User: A leucine sits on a helix at the middle of this site, with a cysteine in the loop just beyond. The target is a putative response regulator receiver domain protein from Actinoplanes missouriensis, and the binder is a nanobody.

Target sequence: MLVVEDDVTMAETIRDGLALQCFTVDLRHDGAAGLSAASGDAYDVIVLDIMLPRIDGREVCRQLRERNVRTPILMLSATSPEDVTGDVLALGADDFLGKPFSFPVLVARLRALSQE

Starting nanobody: QVQLQESGGGLVQAGGSLRLSCAASGTTVSESATGWYRQAPGKEREFVATITSEGTIKYADSVKGRFTISRDNAKNTVYLQMNSLKPEDTAVYYCAVLELSEPLLLYWGQGTQVTVSS

Backbone model:
């Protein structure tokens, strides 16, 4: 899976926590790097933070769907889910999770997306 | 308060074996995902092995067939049996626990040194 998160400490915590749950995780730390990696279609699911430098996560999601990349996308945001959920799902994201989140919830969401 | 104490590190010749232990307190390893990471000087910490609360086990490709992770629930301890050790396995080995309650809780031990001489 790919995790796109600009906070390196949080990204490494997500990667390390998910590795303990048997995921293999690649990291990217900005929207441009994330868009490039995700366009290569090597991943079964993408975790994508909305708040990214240069190209934010909503724009990354929009461009991936515009390019017909169908990889499931879980969006992360510190913003209230009620305020942004409709917008990100309309852009083609498959799910949304607010920060702070629990690892059990994150893992359950990712397993569901990987299975279809 | 979660605390992790690694033990069992040391100096060993290539081809030798070591068994690392991670004794946990403040959490229950049978209800957590527990694993091992290692960090060689000047390198990023890398994943070695995990055992989940459900008992699912995964290894890094570099250690498959040589390392075995196990869990003793009565002792609240996770083990890493390291066989056929290579100089490339030289690192500080860390135990990590993913506590499955809220919020995000990933805990680390202080590490134990493993040195494999050629």
């Amino acid at each position: 899976m790919l995790v796109v998160e600009d906070d390196v400490t949080m990204a490494e915590t997500i990667r390390d926590g998910l590795a303990l749950q048997c995921f293999t995780v690649d990291l990217r730390h900005d929207g441009a790097a994330g868009l490039s990696a995700a366009s290569g279609d090597a991943y079964d699911v993408i975790v994508l933070d909305i708040m990214l430098p240069r190209i934010d996560g909503r724009e990354v999601c929009r461009q991936l769907r515009e390019r017909n990349v169908r990889t499931p996308i879980l969006m992360l945001s510190a913003t209230s889910p009620e305020d942004v959920t409709g917008d990100v799902l309309a852009l083609g994201a498959d799910d949304f999770l607010g920060k702070p989140f629990s690892f059990p919830v994150l893992v359950a969401r990712l397993r569901a997306l990987s299975q279809e | 308060q979660v605390q992790l104490q690694e033990s069992g590190g040391g100096l060993v010749q290539a081809g030798g074996s070591l068994r690392l232990s991670c004794a946990a307190s403040g959490t229950t390893v049978s209800e957590s995902a527990t694993g091992w990471y290692r960090q060689a000087p000047g390198k990023e910490r890398e994943f070695v092995a995990t055992i989940t609360s459900e008992g699912t086990i995964k290894y890094a490709d570099s250690v498959k067939g040589r390392f075995t992770i196990s869990r003793d629930n009565a002792k609240n301890t996770v083990y890493l049996q390291m066989n056929s050790l290579k100089p490339e396995d030289t690192a500080v080995y860390y135990c990590a626990v993913l506590e499955l309650s809220e919020p995000l809780l990933l805990y680390w031990g202080q590490g134990t040194q493993v040195t494999v001489s050629s």

How do they meet?

Advisor: Every structure and binding outcome here is computed, not measured. Numbering is sequential along each chain rather than by an antibody scheme. That leucine, target Leu20, lies against binder Ala33, Tyr37, Thr50 and Leu98. The binder's CDR2 loop covers target Cys22, while CDR3 reaches target Asp16, Gly17 and Phe103.

User: What do the binder replacements Thr56Met and Pro103Asp do?

Advisor: Together they are predicted to strengthen binding, and both are kept. In CDR2, Met56 rests on target Cys22 as threonine did, but offers a longer, more hydrophobic side chain. In CDR3, Asp103 grazes target Phe103, where proline had no lasting contact. This step cannot divide the credit.

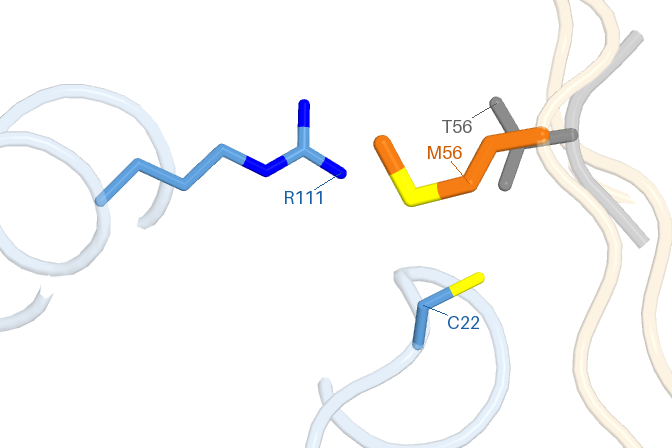
Thr56Met near target Cys22 and Arg111, with the old side chain gray, the new one orange and target residues blue. Each close-up shows one of several predicted models, with close polar atoms joined by dashes; the discussion ignores those that don't recur across predictions.

User: And going back with Met56Thr?

Advisor: That is expected to hurt greatly. Methionine's contact with target Cys22 gives way to a complex that cannot be placed reliably. Met56 therefore matters alongside Asp103, perhaps through its reach, though the contacts don't explain so large a drop.

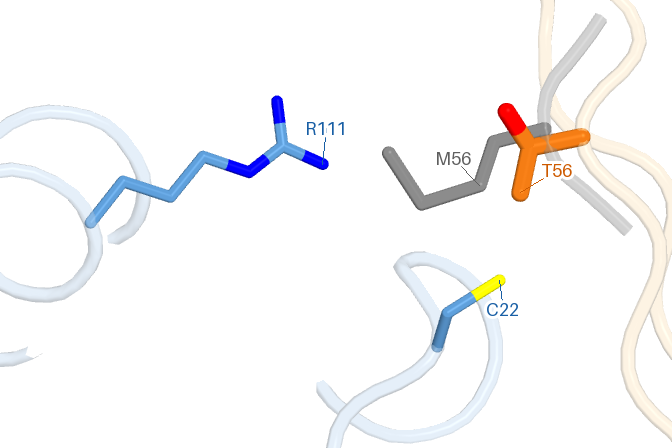
Met56Thr beside target Cys22 and Arg111.

User: What about Lys58Trp in CDR2?

Advisor: It is predicted to weaken binding. Tryptophan meets target Cys22 just as lysine does, so the contacts leave the reason open. A rigid double ring may fit less well than a flexible chain.

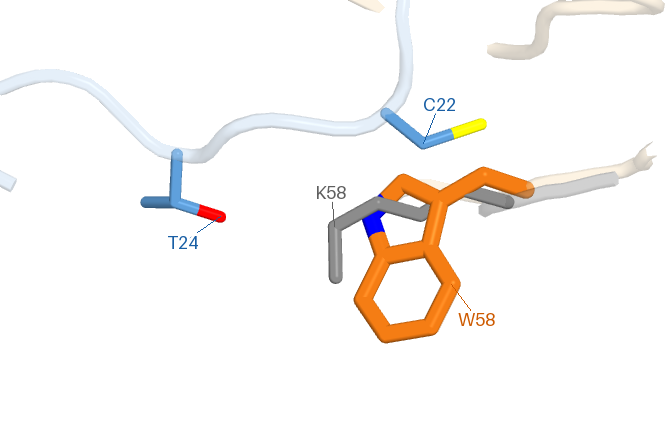
Lys58Trp with target Cys22 and Thr24.

User: Ala33Leu with Ala96Val?

Advisor: The calculation strongly disfavors the pair. Ala33 in CDR1 lies against target Leu20, and Ala96 in CDR3 skims it. With both enlarged, no dependable binding arrangement emerges, possibly because the leucine is crowded out.

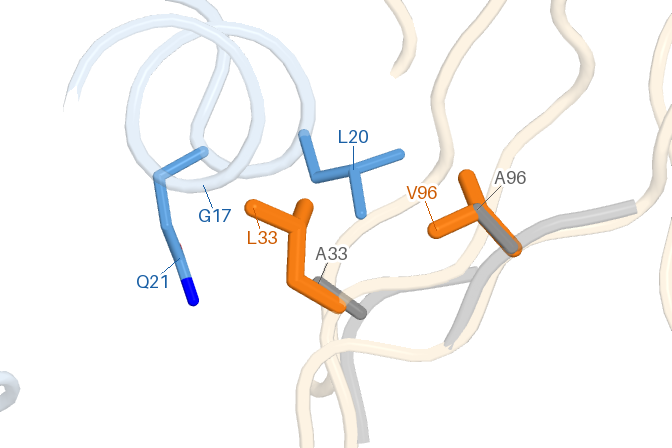
Ala33Leu and Ala96Val overlaid on the earlier pose, near target Gly17, Leu20 and Gln21.

User: How does Thr52Lys with Val97Pro fare?

Advisor: This is expected to be a much weaker binder. Thr52 in CDR2 brushes target Leu20, Gln21 and Cys22, and Val97 in CDR3 brushes Leu20. The variant's placement is uncertain. Lysine brings length and charge, while proline could distort the backbone, so either may be responsible.

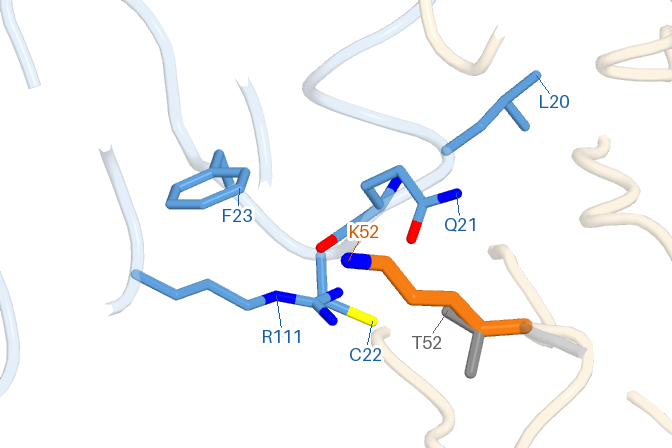
Thr52Lys overlaid on the earlier pose, near target Leu20, Gln21 and Cys22.

User: Suppose CDR3 takes Val97Gln, Leu98Phe and Leu106Phe.

Advisor: Binding is predicted to diminish sharply. Beforehand, Leu98 nestles among target Gly17, Leu20, Gln21 and Phe103, Leu106 meets Asp16, and Val97 is marginal. Afterward the model finds no convincing fit. Two rings may be too bulky against the helix, but no replacement is isolated.

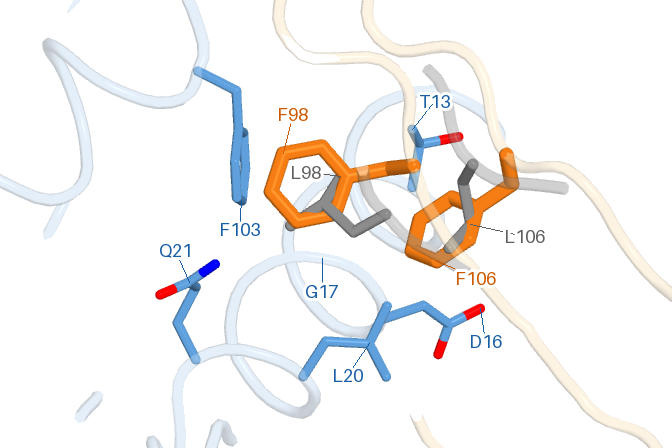
Leu98Phe and Leu106Phe near target Asp16, Gly17, Leu20 and Phe103.

User: Lys58Val and Ser101Val?

Advisor: These are expected to hurt badly. Lys58 lies on target Cys22, whereas Ser101 in CDR3 only grazes target Phe103 and Pro104. The variant has no trustworthy pose. Valine may be too short at position 58, though both replacements are candidates.

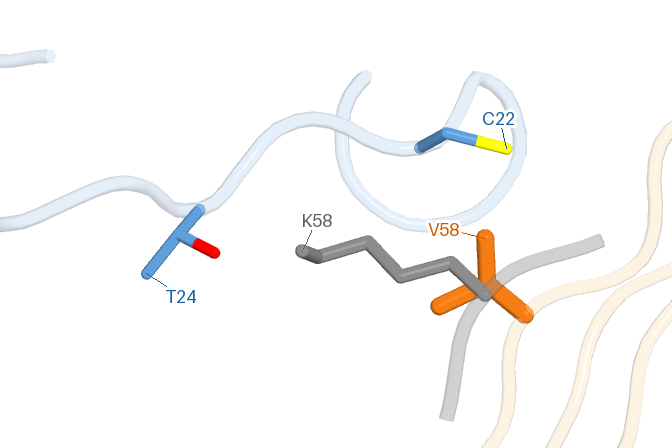
Lys58Val beside target Cys22 and Thr24.

User: What does Leu98Tyr do alone?

Advisor: The calculation disfavors it. Tyrosine keeps target Phe103 but loses leucine's contacts with Gly17, Leu20 and Gln21. Glycine has no side chain and leaves a hollow on the helix, which leucine seems to fill better than a flat ring.

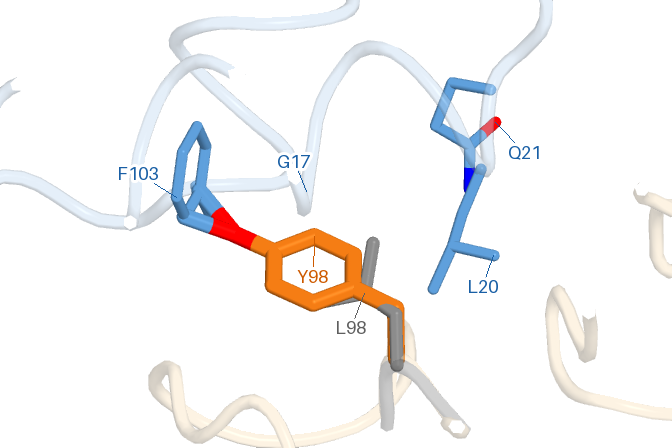
Leu98Tyr with target Gly17, Leu20, Gln21 and Phe103.

User: And Ala33Leu with Leu98Phe?

Advisor: A far weaker binder is expected. Both original residues touch target Leu20, and with both enlarged the nanobody finds no clear seat. Crowding is again plausible, without singling out either.

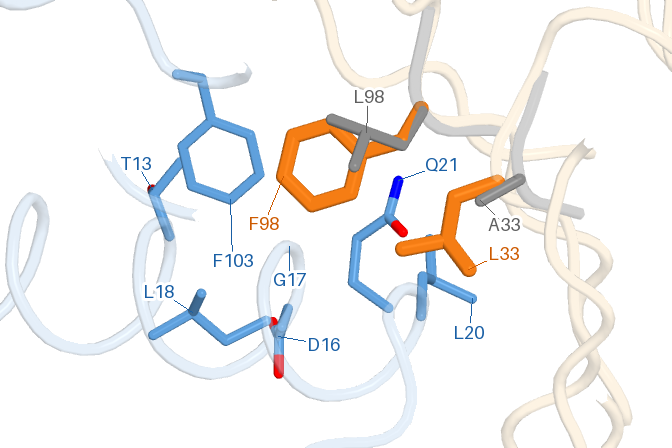
Leu98Phe and Ala33Leu overlaid on the earlier pose, near target Gly17, Leu20 and Phe103.

User: Gly35His with Leu98Val?

Advisor: They are predicted to weaken binding greatly, leaving the pose unresolved. Gly35 in CDR1 lies just within reach of target Leu20, so histidine may intrude on that residue's space. Valine may also fall short of leucine's contacts along the helix.

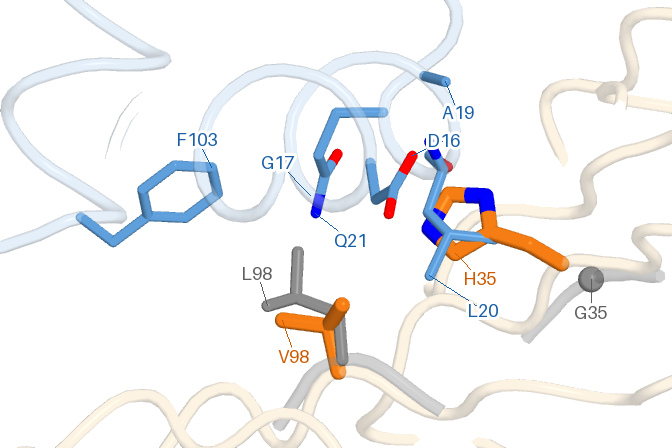
Leu98Val and Gly35His overlaid on the earlier pose, near target Gly17, Leu20 and Phe103.

User: What about Leu106Ile?

Advisor: It is predicted to boost binding and joins the best design so far. Isoleucine keeps the contact with target Asp16 and adds Leu20. It is the same size as leucine but branches nearer the backbone, which apparently suits this stretch of helix.

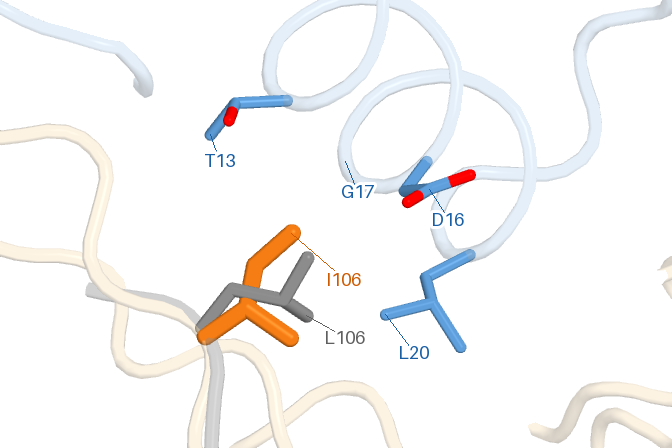
Leu106Ile with target Thr13, Asp16, Gly17 and Leu20.

User: And Leu104Ile, also in CDR3?

Advisor: Predicted binding is essentially unchanged, so leucine stays. Both side chains cover target Thr13, Ile14 and Phe103, a largely nonpolar patch that seems to accept either shape.

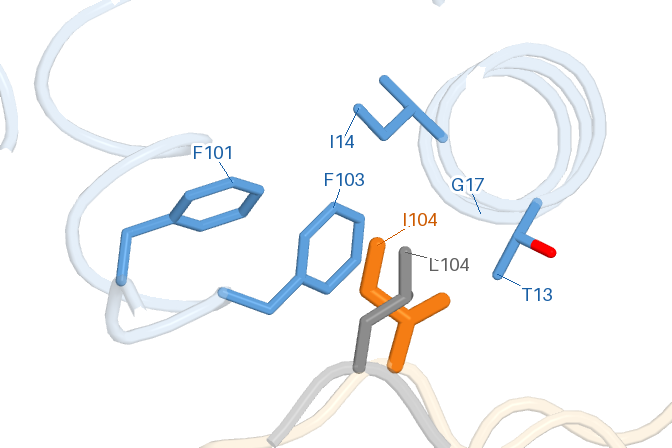
Leu104Ile with target Thr13, Ile14 and Phe103.

User: Ser101Val by itself?

Advisor: It is expected neither to help nor to hurt, and is not kept. Serine skims target Pro104, and valine skims both Pro104 and Phe103. This suggests Lys58Val drove the earlier pair's decline, although the background now differs slightly.

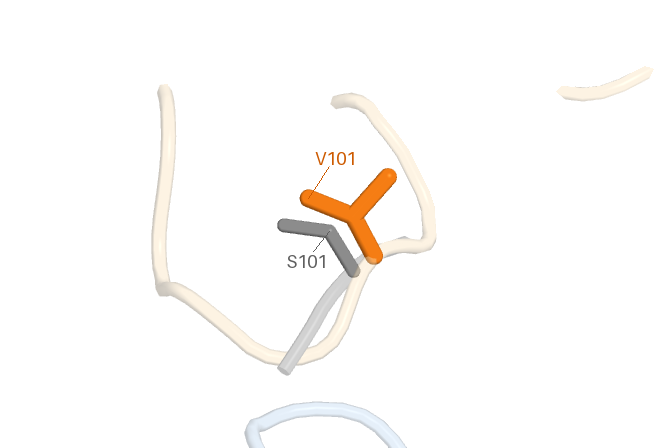
Ser101Val, with no target residue close enough to draw.

User: Gly35Gln with Leu104Ile?

Advisor: The pair is heavily disfavored by the calculation, with no reliable pose. Leu104Ile alone is neutral and preserves its contacts, which points to Gln35. Like histidine, it may occupy room that glycine leaves for target Leu20.

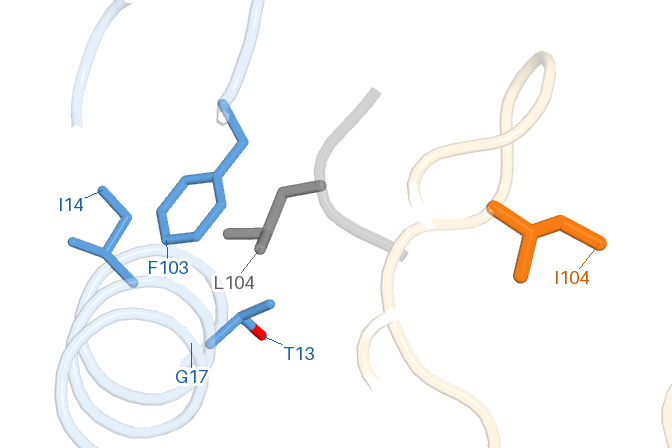
Leu104Ile overlaid on the earlier pose, near target Thr13, Ile14 and Phe103.

User: Ile57Leu in CDR2?

Advisor: The calculation rates it about the same, and isoleucine remains. Either residue makes only glancing contact with target Cys22, so there is probably little to gain or lose.

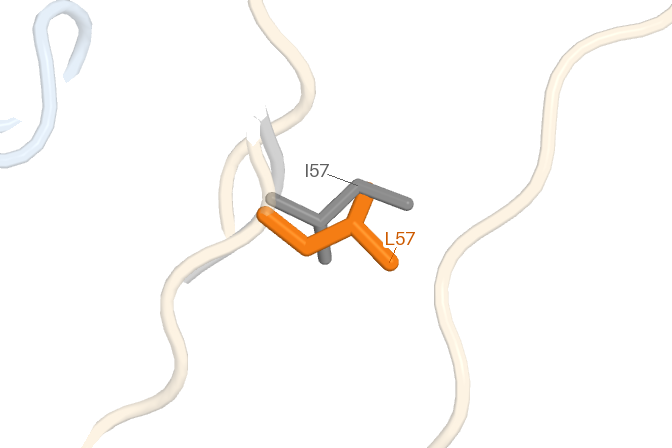
Ile57Leu, with no target residue near enough to show.

User: Ser101Arg with Glu102Tyr?

Advisor: This CDR3 pair is expected to hurt. Binder Glu102 forms a backbone-to-backbone hydrogen bond with target Phe103, whereas Tyr102 merely brushes target Pro104. Arg101 loses serine's faint touch on Pro104. Tyrosine has the same backbone groups as glutamate, so the lost bond suggests the loop shifts.

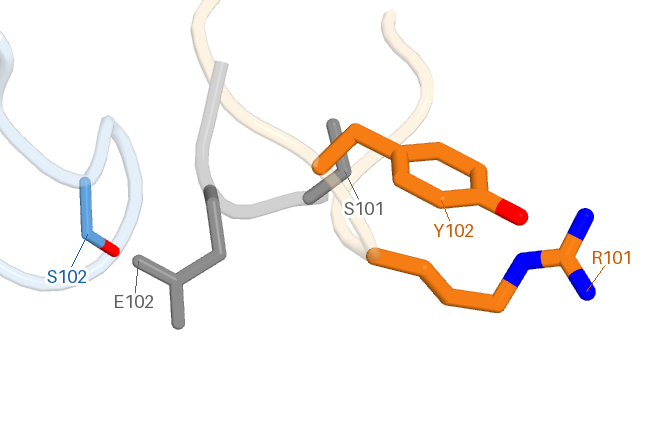
Glu102Tyr and Ser101Arg near target Ser102.

User: What about Thr52Asn, Lys58Leu and Leu104Ile together?

Advisor: The calculation favors them, and all three enter the best design so far. Threonine only rested against target Gln21, but Asn52's amide hydrogen-bonds to it, and the residue also meets Cys22. Leu58 gives up lysine's hydrogen bond to target Thr24, keeps Cys22 and gains nonpolar contact with Phe23. Ile104 covers the same patch as before, while binder Trp108 loses target Asp16. Since Leu104Ile alone is neutral, the gain probably comes from CDR2, though its two replacements cannot be separated.

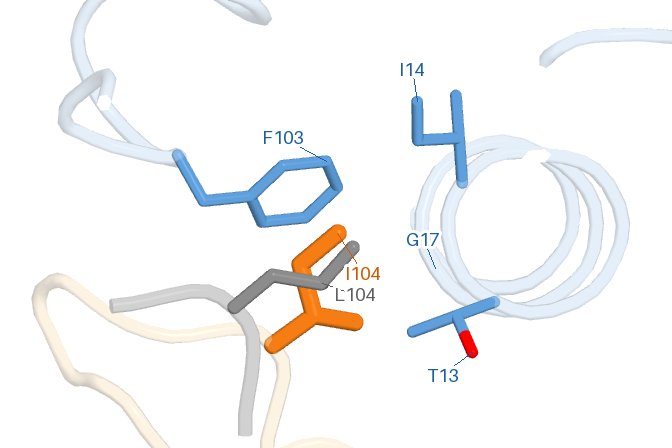
Leu104Ile beside target Thr13, Ile14, Gly17 and Phe103.

User: Met56Ile with Leu98Val?

Advisor: A weaker binder is expected. Met56 now reaches target Cys22 and Arg111, but isoleucine reaches only Cys22. Val98 keeps target Leu20 and Phe103 while losing Gly17 and Gln21. Elsewhere, Asn52's hydrogen bond disappears, as do Leu58's contact with target Phe23 and Ile106's with Leu20. New contacts, from binder Leu100 to target Phe103 and Pro104 and from Ile106 to Gly17, apparently cannot compensate for the shorter side chains.

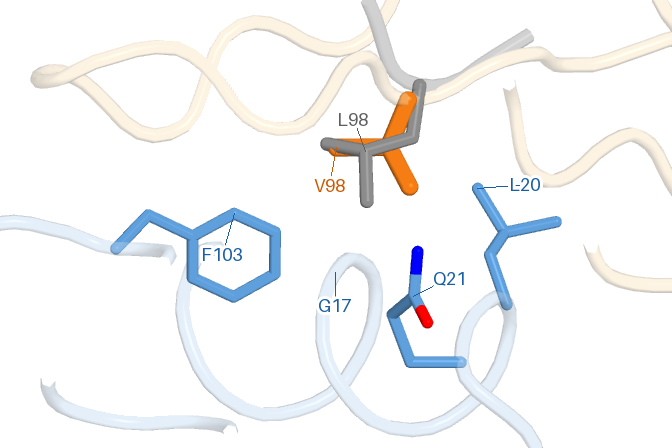
Leu98Val with target Gly17, Leu20, Gln21 and Phe103.

User: Thr50Leu with Met56Gln?

Advisor: These are predicted to diminish binding severely, and the model cannot settle on a pose. Thr50 in CDR2 touches target Leu20 and Cys22 and hydrogen-bonds to Leu20's backbone, which leucine's side chain cannot do. Glutamine puts a polar amide where methionine meets Cys22 and Arg111. Either loss could matter.

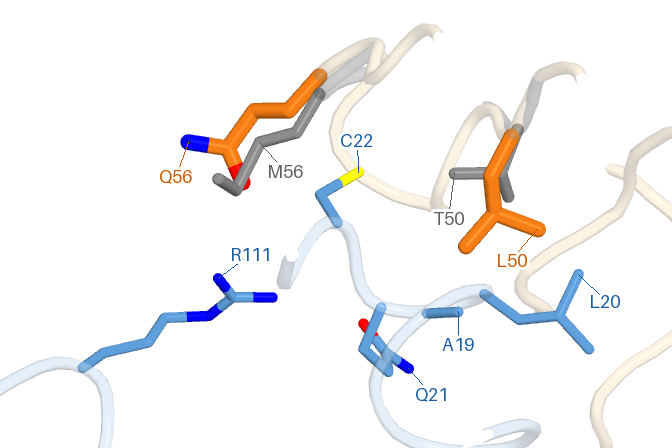
Thr50Leu and Met56Gln overlaid on the earlier pose, near target Leu20, Cys22 and Arg111.

User: Which design comes out best overall?

Advisor: The one carrying Thr52Asn, Thr56Met, Lys58Leu, Pro103Asp, Leu104Ile and Leu106Ile. It is expected to be a much stronger binder than the start, and its interface is modelled with confidence.

Final nanobody: QVQLQESGGGLVQAGGSLRLSCAASGTTVSESATGWYRQAPGKEREFVATINSEGMILYADSVKGRFTISRDNAKNTVYLQMNSLKPEDTAVYYCAVLELSEDILIYWGQGTQVTVSS

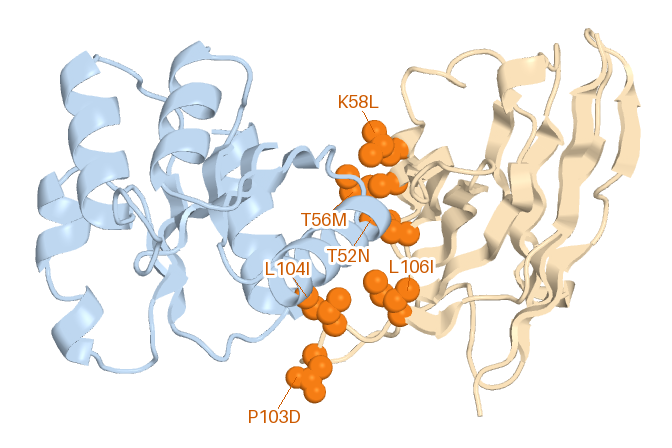
The final complex, with the target pale blue, the binder pale orange and side chains that differ from the start as orange spheres.

User: What does this target want from a binder?

Advisor: The predictions favor a close-fitting pocket for target Leu20, with small binder residues Ala33, Gly35 and Ala96 beside aliphatic Leu98 and Ile106. Binder Tyr37 and Thr50 supply hydrogen bonds to the backbone of target Asp16 and Leu20, and framework Phe47 covers Ala19.

Around target Cys22, they favor long, flexible Met56 and the pairing of polar Asn52 with nonpolar Leu58. Near target Phe103, binder position 104 takes leucine or isoleucine, and binder Glu102 hydrogen-bonds to target Ser102 and the Phe103 backbone.

They argue against enlarging the small pocket residues, placing tryptophan or valine at 58, shortening Met56, or trading Leu98 for a ring or a shorter chain. Several of those warnings rest on combined replacements, so they are less certain than the ones against Thr56, Trp58 and Tyr98.